The target is a rubrerythrin diiron-binding domain-containing protein from Nitrososphaerota.

Target sequence: MTETATTKQSGLLEDSTFNIISQLEKKADFLYSSVEKYMRDAEKDNKPELAKLWSTIKEDEQKHLQMLREELVREAKQDILK

Starting nanobody, numbered sequentially along the chain: QVQLVETGGGLVQPGGSLRLSCTASGFTFNLYTMNWVRQAPGKGLEWLSLILFDGSVTSYADSVKGRFTISRDNAKNTLYLQMNSLQPDDTAVYFCARFNHDGGGRSKPGRFHWGQGTQVTVSS

Predicted complex (target, then binder):
Amino acid sequence: MTETATTKQSGLLEDSTFNIISQLEKKADFLYSSVEKYMRDAEKDNKPELAKLWSTIKEDEQKHLQMLREELVREAKQDILK
Amino acid sequence: QVQLVETGGGLVQPGGSLRLSCTASGFTFNLYTMNWVRQAPGKGLEWLSLILFDGSVTSYADSVKGRFTISRDNAKNTLYLQMNSLQPDDTAVYFCARFNHDGGGRSKPGRFHWGQGTQVTVSS
Repeated sequence: MTETATTKQSGLLEDSTFNIISQLEKKADFLYSSVEKYMRDAEKDNKPELAKLWSTIKEDEQKHLQMLREELVREAKQDILK
Repeated sequence: QVQLVETGGGLVQPGGSLRLSCTASGFTFNLYTMNWVRQAPGKGLEWLSLILFDGSVTSYADSVKGRFTISRDNAKNTLYLQMNSLQPDDTAVYFCARFNHDGGGRSKPGRFHWGQGTQVTVSS
């Protein structure tokens, strides 16, 4: 069953829906699981400019995540998130 | 080991209700969008609903909109489907499905990791 479902599941949702959700999940993973550790590691290694770079990247990814979430909300309200 | 285990299926009369649960393990549940999909006897897979990893967005197929409600409890690693006003053509095996972040590539198993499914039968 799993192997048959794998073949058919590639067409269950629109590619554009999958792409938005995939990017949201990857960005959430980075923000939740990684970026704070990267900042602490940079500080521990006496690289304050790298720590600041990670902080800037974190802020940008938070903005991108919110933009993509808002697109999902818009598509759900228009009944086109499928 | 990624595991998704559906429960709550059974036999119900037309017009009845059921609540399905899917317990997840082996991955960080609150980072994954979750889906419900069903397969009626002799039919292909039908996508029903999704819920974003943080619960903030839901969407439904037209066939179930207004009757089914997807929800999640990230503290319990559990996905739910509340099914109301069930009709005989809702009879199917119901699967919970997780998106694969790396799905859709030629060398990958696909876009979803599936549970084993739970049978729902709507009959007089």

All structures and binding outcomes here are predictions drawn from a modeled interface, not measurements.

## Design 1: V57L

Binder V57, in CDR2, rests against target L72. Variant V57L is predicted to behave as a compromised binder, so the starting design remains the incumbent. Leucine reaches target V73 as well as L72, but binder L52 loses its own contact with L72. The longer side chain may gain ground only by crowding its neighbor.

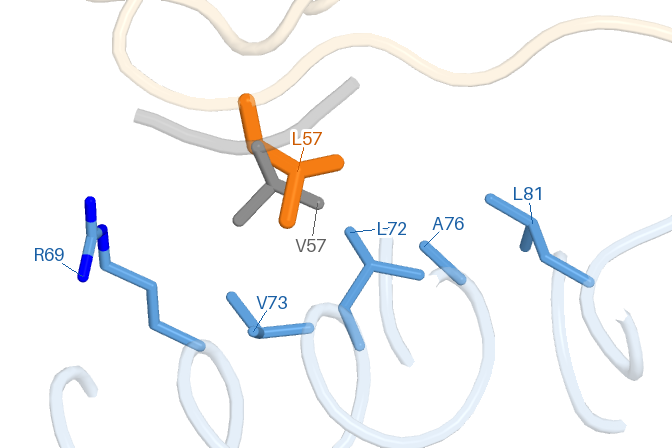
V57L beside target R69, L72 and V73, with the old side chain in gray, the new one in orange and target residues in blue. Only one of the repeated predictions is pictured each time, with dashes for its possible hydrogen bonds; a bond that most other predictions lack is treated as absent in the text.

## Design 2: P109A+F112Y

In CDR3, binder P109 grazes target T6, while F112 lies against target Q9, L12 and L13 and makes a backbone hydrogen bond to Q9. Swap in P109A+F112Y and the nanobody ends up a stronger predicted binder, which becomes the incumbent.

A109 only brushes target L12, and Y112 only brushes L12 and L13. Elsewhere, binder V37 and K108 meet target L12, binder W47 forms a backbone hydrogen bond with target G11, and binder W114 loses its packing on Q9 and L12. The gain may come from a reseating of this target loop, and neither substitution can be credited alone.

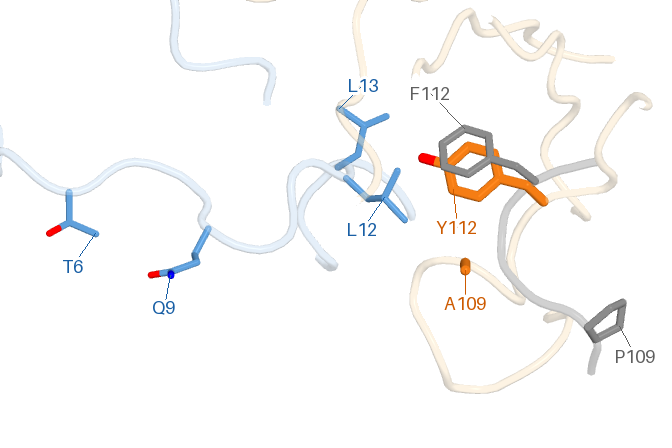
P109A+F112Y with target T6, Q9, L12 and L13.

## Design 3: S59M+R111L

Binder S59, in CDR2, touches target L81, and R111, in CDR3, forms a salt bridge with target D15 and leans on F18. The predicted binding call for S59M+R111L is a loss, and the pair is dropped.

M59 contacts target L72 and A76 instead of L81, while L111 finds no lasting partner. The salt bridge from binder K65 to target D79 also disappears. Either substitution could be responsible.

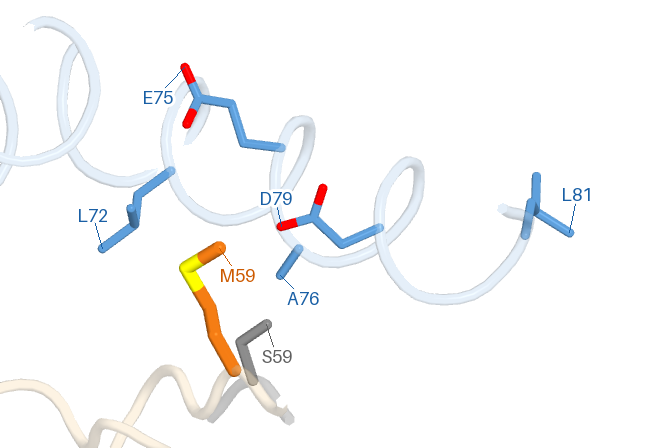
S59M with target L72, A76, D79 and L81.

## Design 4: R111K

Lysine replaces binder R111, the partner of target D15 and F18. Variant R111K is modeled as equivalent to the incumbent and is not adopted. K111 keeps both the salt bridge and the F18 contact, and binder K108 also pairs with D15. One long, positively charged side chain appears to stand in for the other.

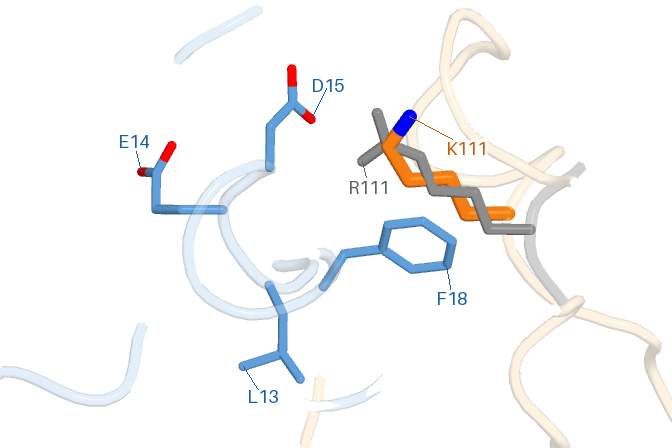
R111K with target L13, E14, D15 and F18.

## Design 5: T33R

Binder T33, in CDR1, sits against target I21 and hydrogen-bonds to E25 through both backbone and side chain. Swap in T33R and predicted binding ends up far weaker, so the incumbent stands.

The variant cannot be placed reliably on the target, which leaves no new contacts to interpret. Arginine could in principle pair with target E25, but it is probably too large for this site.

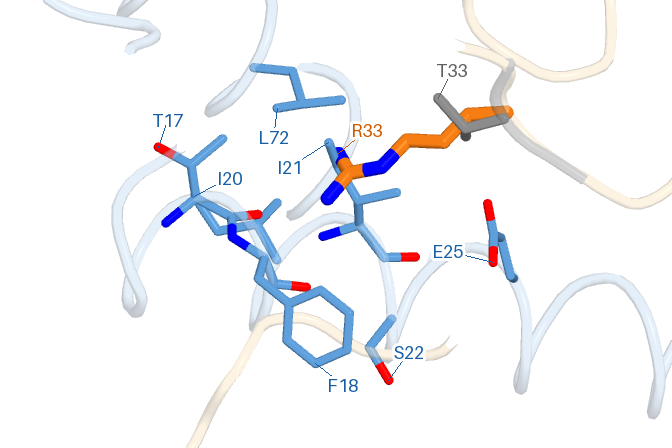
T33R laid onto the incumbent's pose, with target F18, I21, S22 and E25.

## Design 6: F99L

Binder F99, in CDR3, meets the hydrophobic patch of target L13, F18 and I21. The computed binding call for F99L is a gain, and it joins P109A+F112Y in the incumbent.

Leucine touches the same patch. Binder Y112 gains a hydrogen bond to the backbone of target L13 and binder W47 settles against target K82, although binder L31 leaves target A28. A smaller hydrophobic side chain may let the surrounding interface fit more comfortably.

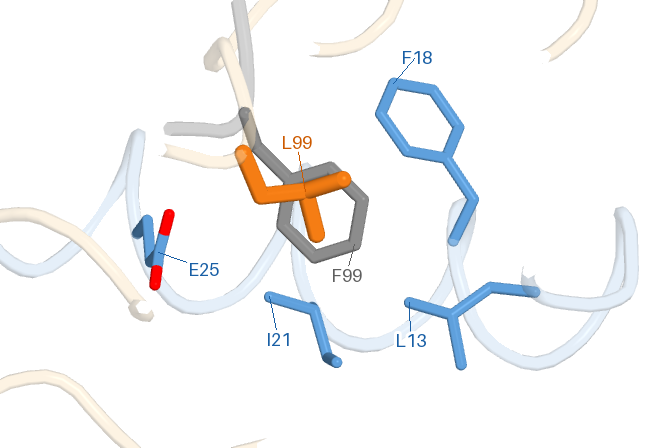
F99L with target L13, F18, I21 and E25.

## Design 7: Y32N

The binder's Y32, in CDR1, makes only glancing contact with target E25. Variant Y32N is expected to bind like the incumbent and is not kept. Asparagine is just as peripheral, and despite some contact changes nearby, the ring seems to contribute little.

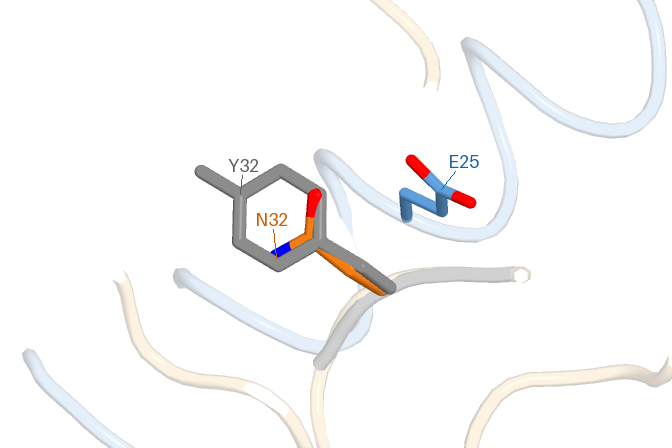
Binder Y32N with target E25.

## Design 8: Y112V

Binder Y112 now lies on target L12 and hydrogen-bonds to the backbone of L13. Swap in Y112V and the nanobody ends up a far weaker binder in the prediction, so tyrosine stays.

Valine merely grazes target A5. The binder shifts on the target, and its W47 loses contacts with target G11, L12 and K82. A short, branched side chain probably cannot support the target loop as an aromatic ring does.

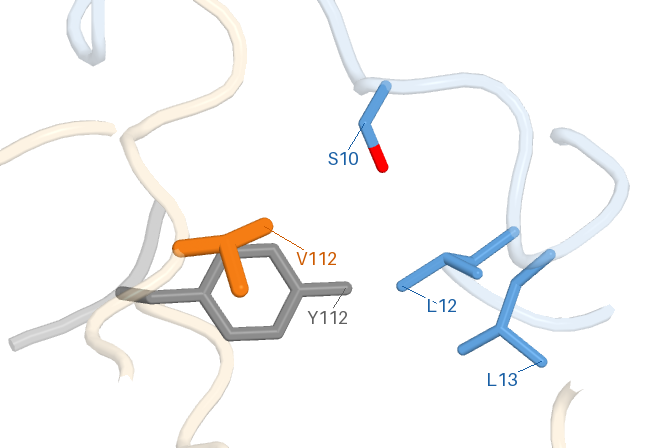
Y112V with target S10, L12 and L13.

## Design 9: T33S+G103L

Binder T33 contacts target I21 and E25, while G103, in CDR3, skims target F18. The predicted binding call for T33S+G103L is no change, and neither is carried forward.

Serine keeps the hydrogen bonds to E25 but gives up I21, which binder L50 picks up. L103 still only skims F18. The threonine methyl looks replaceable, though opposing effects of the two substitutions cannot be excluded.

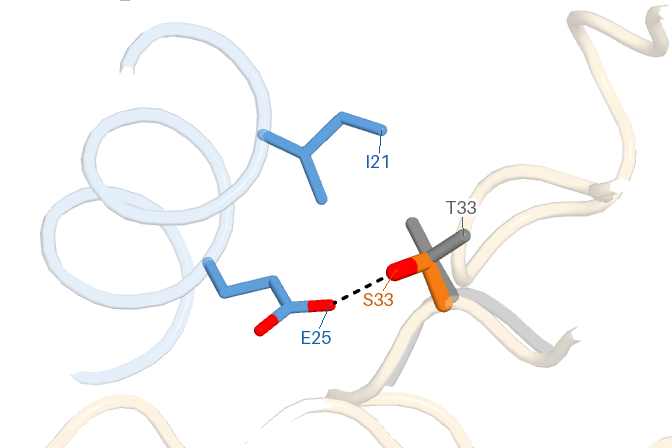
T33S with target I21 and E25.

## Design 10: T33A

Alanine replaces binder T33, whose side chain touches target I21 and hydrogen-bonds to E25. Variant T33A behaves as an improved binder in the model and becomes the incumbent.

A33 keeps only the backbone hydrogen bond to E25, while binder L50 gains target I21 and binder L31 regains target A28. The smaller residue may allow closer packing around it, and the hydroxyl's hydrogen bond may not have repaid the cost of shedding water.

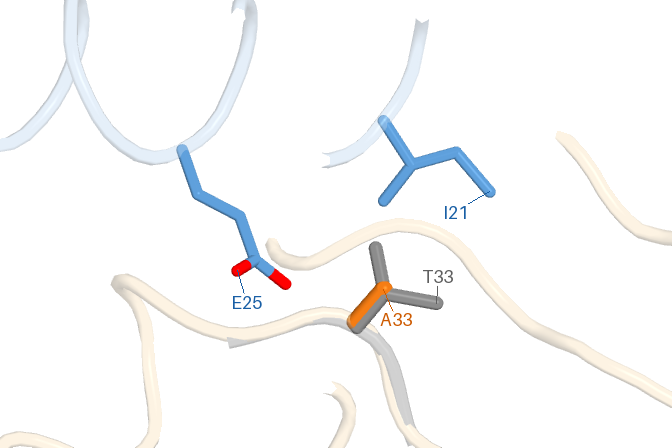
T33A with target I21 and E25.

## Design 11: L99I+H101N

Binder L99 covers target L13, F18 and I21. Nearby in CDR3, H101 rests on target E25 and K26, hydrogen-bonding to E25 through its side chain and to S22 and E25 through its backbone. Swap in L99I+H101N and predicted binding ends up weaker, so both are discarded.

I99 no longer reaches L13. N101 bonds to S22 and touches K26 but lets go of E25, and binder F53 loses target E25 and A28. Poorer coverage of the target helix and loop is a plausible cause, with each substitution's share unresolved.

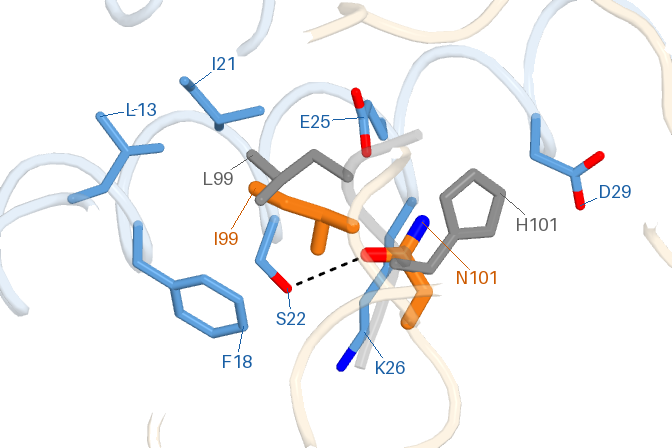
L99I+H101N with target L13, F18, I21, S22, E25 and K26.

## Design 12: Y112V

This time the substitution is made alongside A33, with binder Y112 still engaging target L12 and the L13 backbone. The computed binding call for Y112V is a large loss, and the incumbent is unchanged.

Valine manages only a faint contact with target E3, while binder L50 and K108 lose target L13 and L12 respectively. The repeat strengthens the inference that this loop needs a large side chain at position 112.

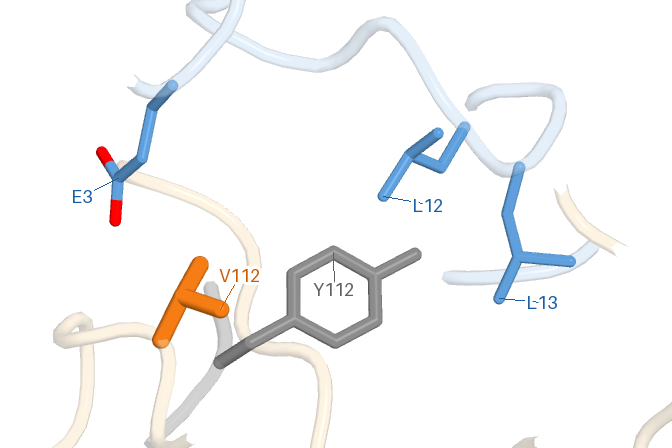
Y112V with target E3, L12 and L13.

## Design 13: G110E

Binder G110, in CDR3, has no persistent contact with the target. Variant G110E is predicted to match the incumbent and is not adopted. Glutamate finds no partner either, so its bulk and charge are probably accommodated in solvent.

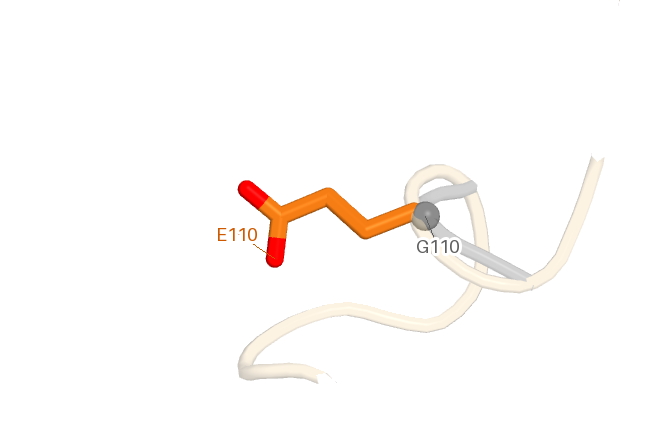
G110E, with no target residue near enough to draw.

## Design 14: L31K

Binder L31, in CDR1, lies across the target's A28, D29 and Y32. Swap in L31K and the nanobody ends up a weaker predicted binder, so leucine is retained.

Lysine trades that packing for a salt bridge with target D29 and a hydrogen bond to S33. Polar interactions compete with water, and these apparently do not make up for the lost nonpolar contact.

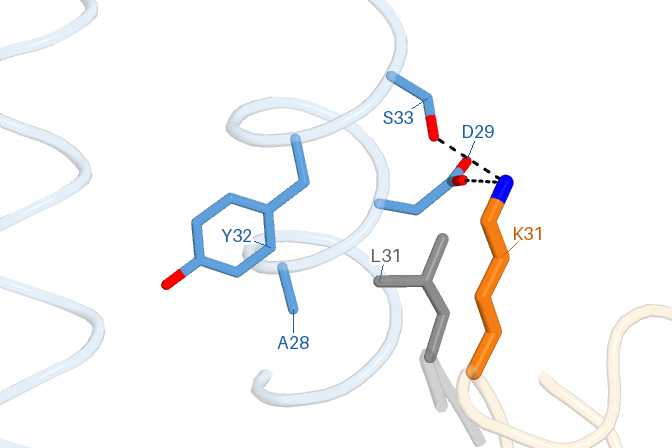
L31K with target A28, D29, Y32 and S33.

## Design 15: G103Y

Binder G103 is only just in reach of target F18. The modeled binding call for G103Y is no change, and glycine stays. Tyrosine makes no consistent target contact, which suggests that bulk added here, as with leucine earlier, largely misses the interface.

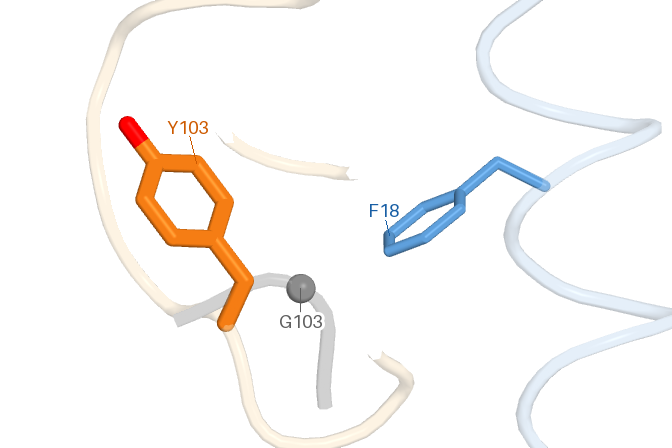
G103Y with target F18.

## Design 16: R111H

Binder R111 lies against target D15 and F18, forming a salt bridge with D15. Variant R111H is predicted to behave like the incumbent, which keeps its place.

Histidine retains F18 without the salt bridge, and several CDR2 contacts rearrange. Since arginine, lysine and histidine all reach F18, that contact may matter more than the charge pair.

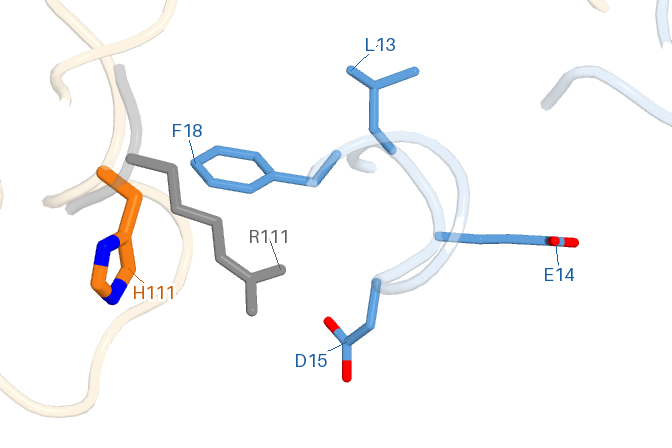
R111H with target L13, E14, D15 and F18.

## Design 17: S59D

Binder S59 touches target L81 and hydrogen-bonds to its backbone. Swap in S59D and computed binding ends up weaker, so serine remains.

Aspartate leaves L81, contacts target A76 and sits near the negatively charged D79. Binder W47, L50 and L52 also lose contacts. Charge repulsion and the lost hold on L81 are likely causes; the design containing S59M lost L81 too.

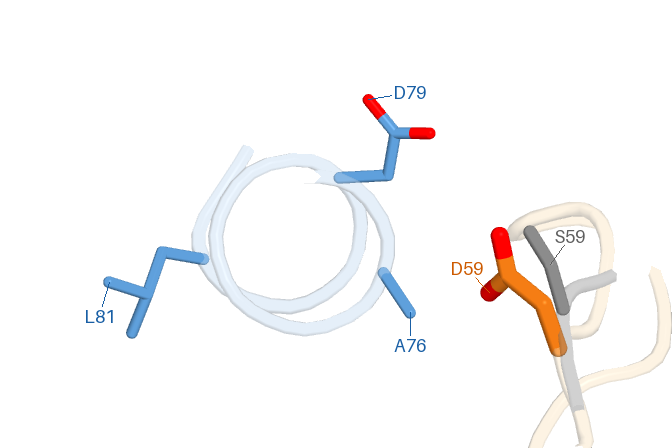
S59D with target A76, D79 and L81.

## Design 18: Y32D+D54W

Binder Y32 brushes target E25, and binder D54, in CDR2, forms a salt bridge with target R69. The predicted binding call for Y32D+D54W is a loss, and the pair is set aside.

D32 brings a negative charge close to E25. W54 rests on target L24 and R69 but cannot form the salt bridge, and binder L31 loses target A28 and D29. Repulsion, the missing charge pair or both could explain the result.

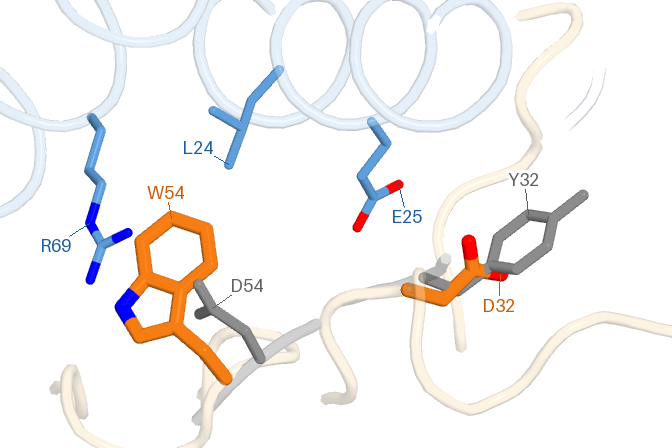
Y32D+D54W with target L24, E25 and R69.

## Design 19: A109P+Y112F

This pair restores the starting residues at binder A109, which grazes target L12, and Y112, which contacts L12 and the L13 backbone. Variant A109P+Y112F is modeled as equivalent to the incumbent, so A109 and Y112 stay.

P109 lies against L12, and F112 against L12 and L13. The ring thus seems more important than the tyrosine hydroxyl. The advantage seen in design 2 is not apparent with L99 and A33 present, and the contacts do not clearly explain why.

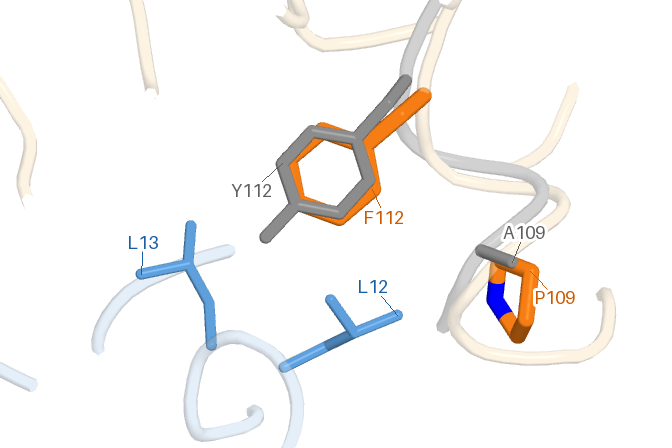
A109P+Y112F with target L12 and L13.

## The best design and what the target wants

The best design is design 10, carrying T33A+F99L+P109A+F112Y. It is predicted to bind far better than the starting nanobody, and its interface is modeled with confidence.

Final sequence: QVQLVETGGGLVQPGGSLRLSCTASGFTFNLYAMNWVRQAPGKGLEWLSLILFDGSVTSYADSVKGRFTISRDNAKNTLYLQMNSLQPDDTAVYFCARLNHDGGGRSKAGRYHWGQGTQVTVSS

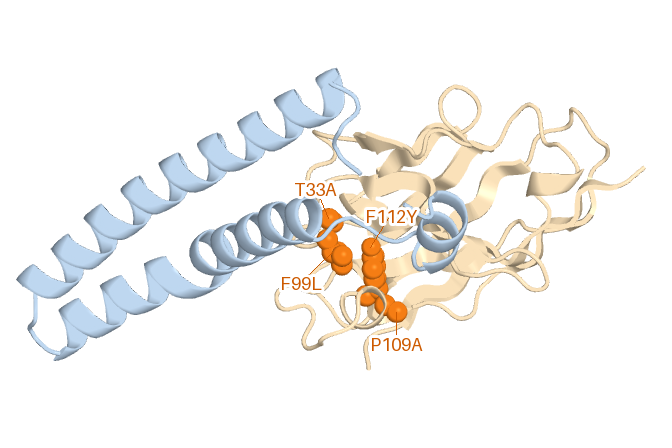
The final complex, with the target in pale blue, the binder in pale orange and the side chains that differ from the start as orange spheres.

The predictions favor close hydrophobic packing along the target's helical face and adjoining loop. That means an aromatic ring at binder position 112 for target L12 and L13, leucine at 99 for target L13, F18 and I21, and leucine at 31 for target A28 and Y32. Binder position 33 is best kept small, with alanine the best residue tried.

In CDR2, the predictions favor keeping binder S59 against target L81, and probably D54 opposite target R69, although D54 was changed only in a pair. The same caution applies to keeping binder H101 on target E25. Binder position 111 accepts arginine, lysine or histidine against target F18, while the substitutions at 103 and 110 bring no predicted benefit.

The changes to avoid in the binder, by these predictions, are above all arginine at 33 and valine at 112. Smaller predicted losses follow from lengthening V57 to leucine, placing an acid at 59 near target D79, and trading the packing of L31 for a salt bridge.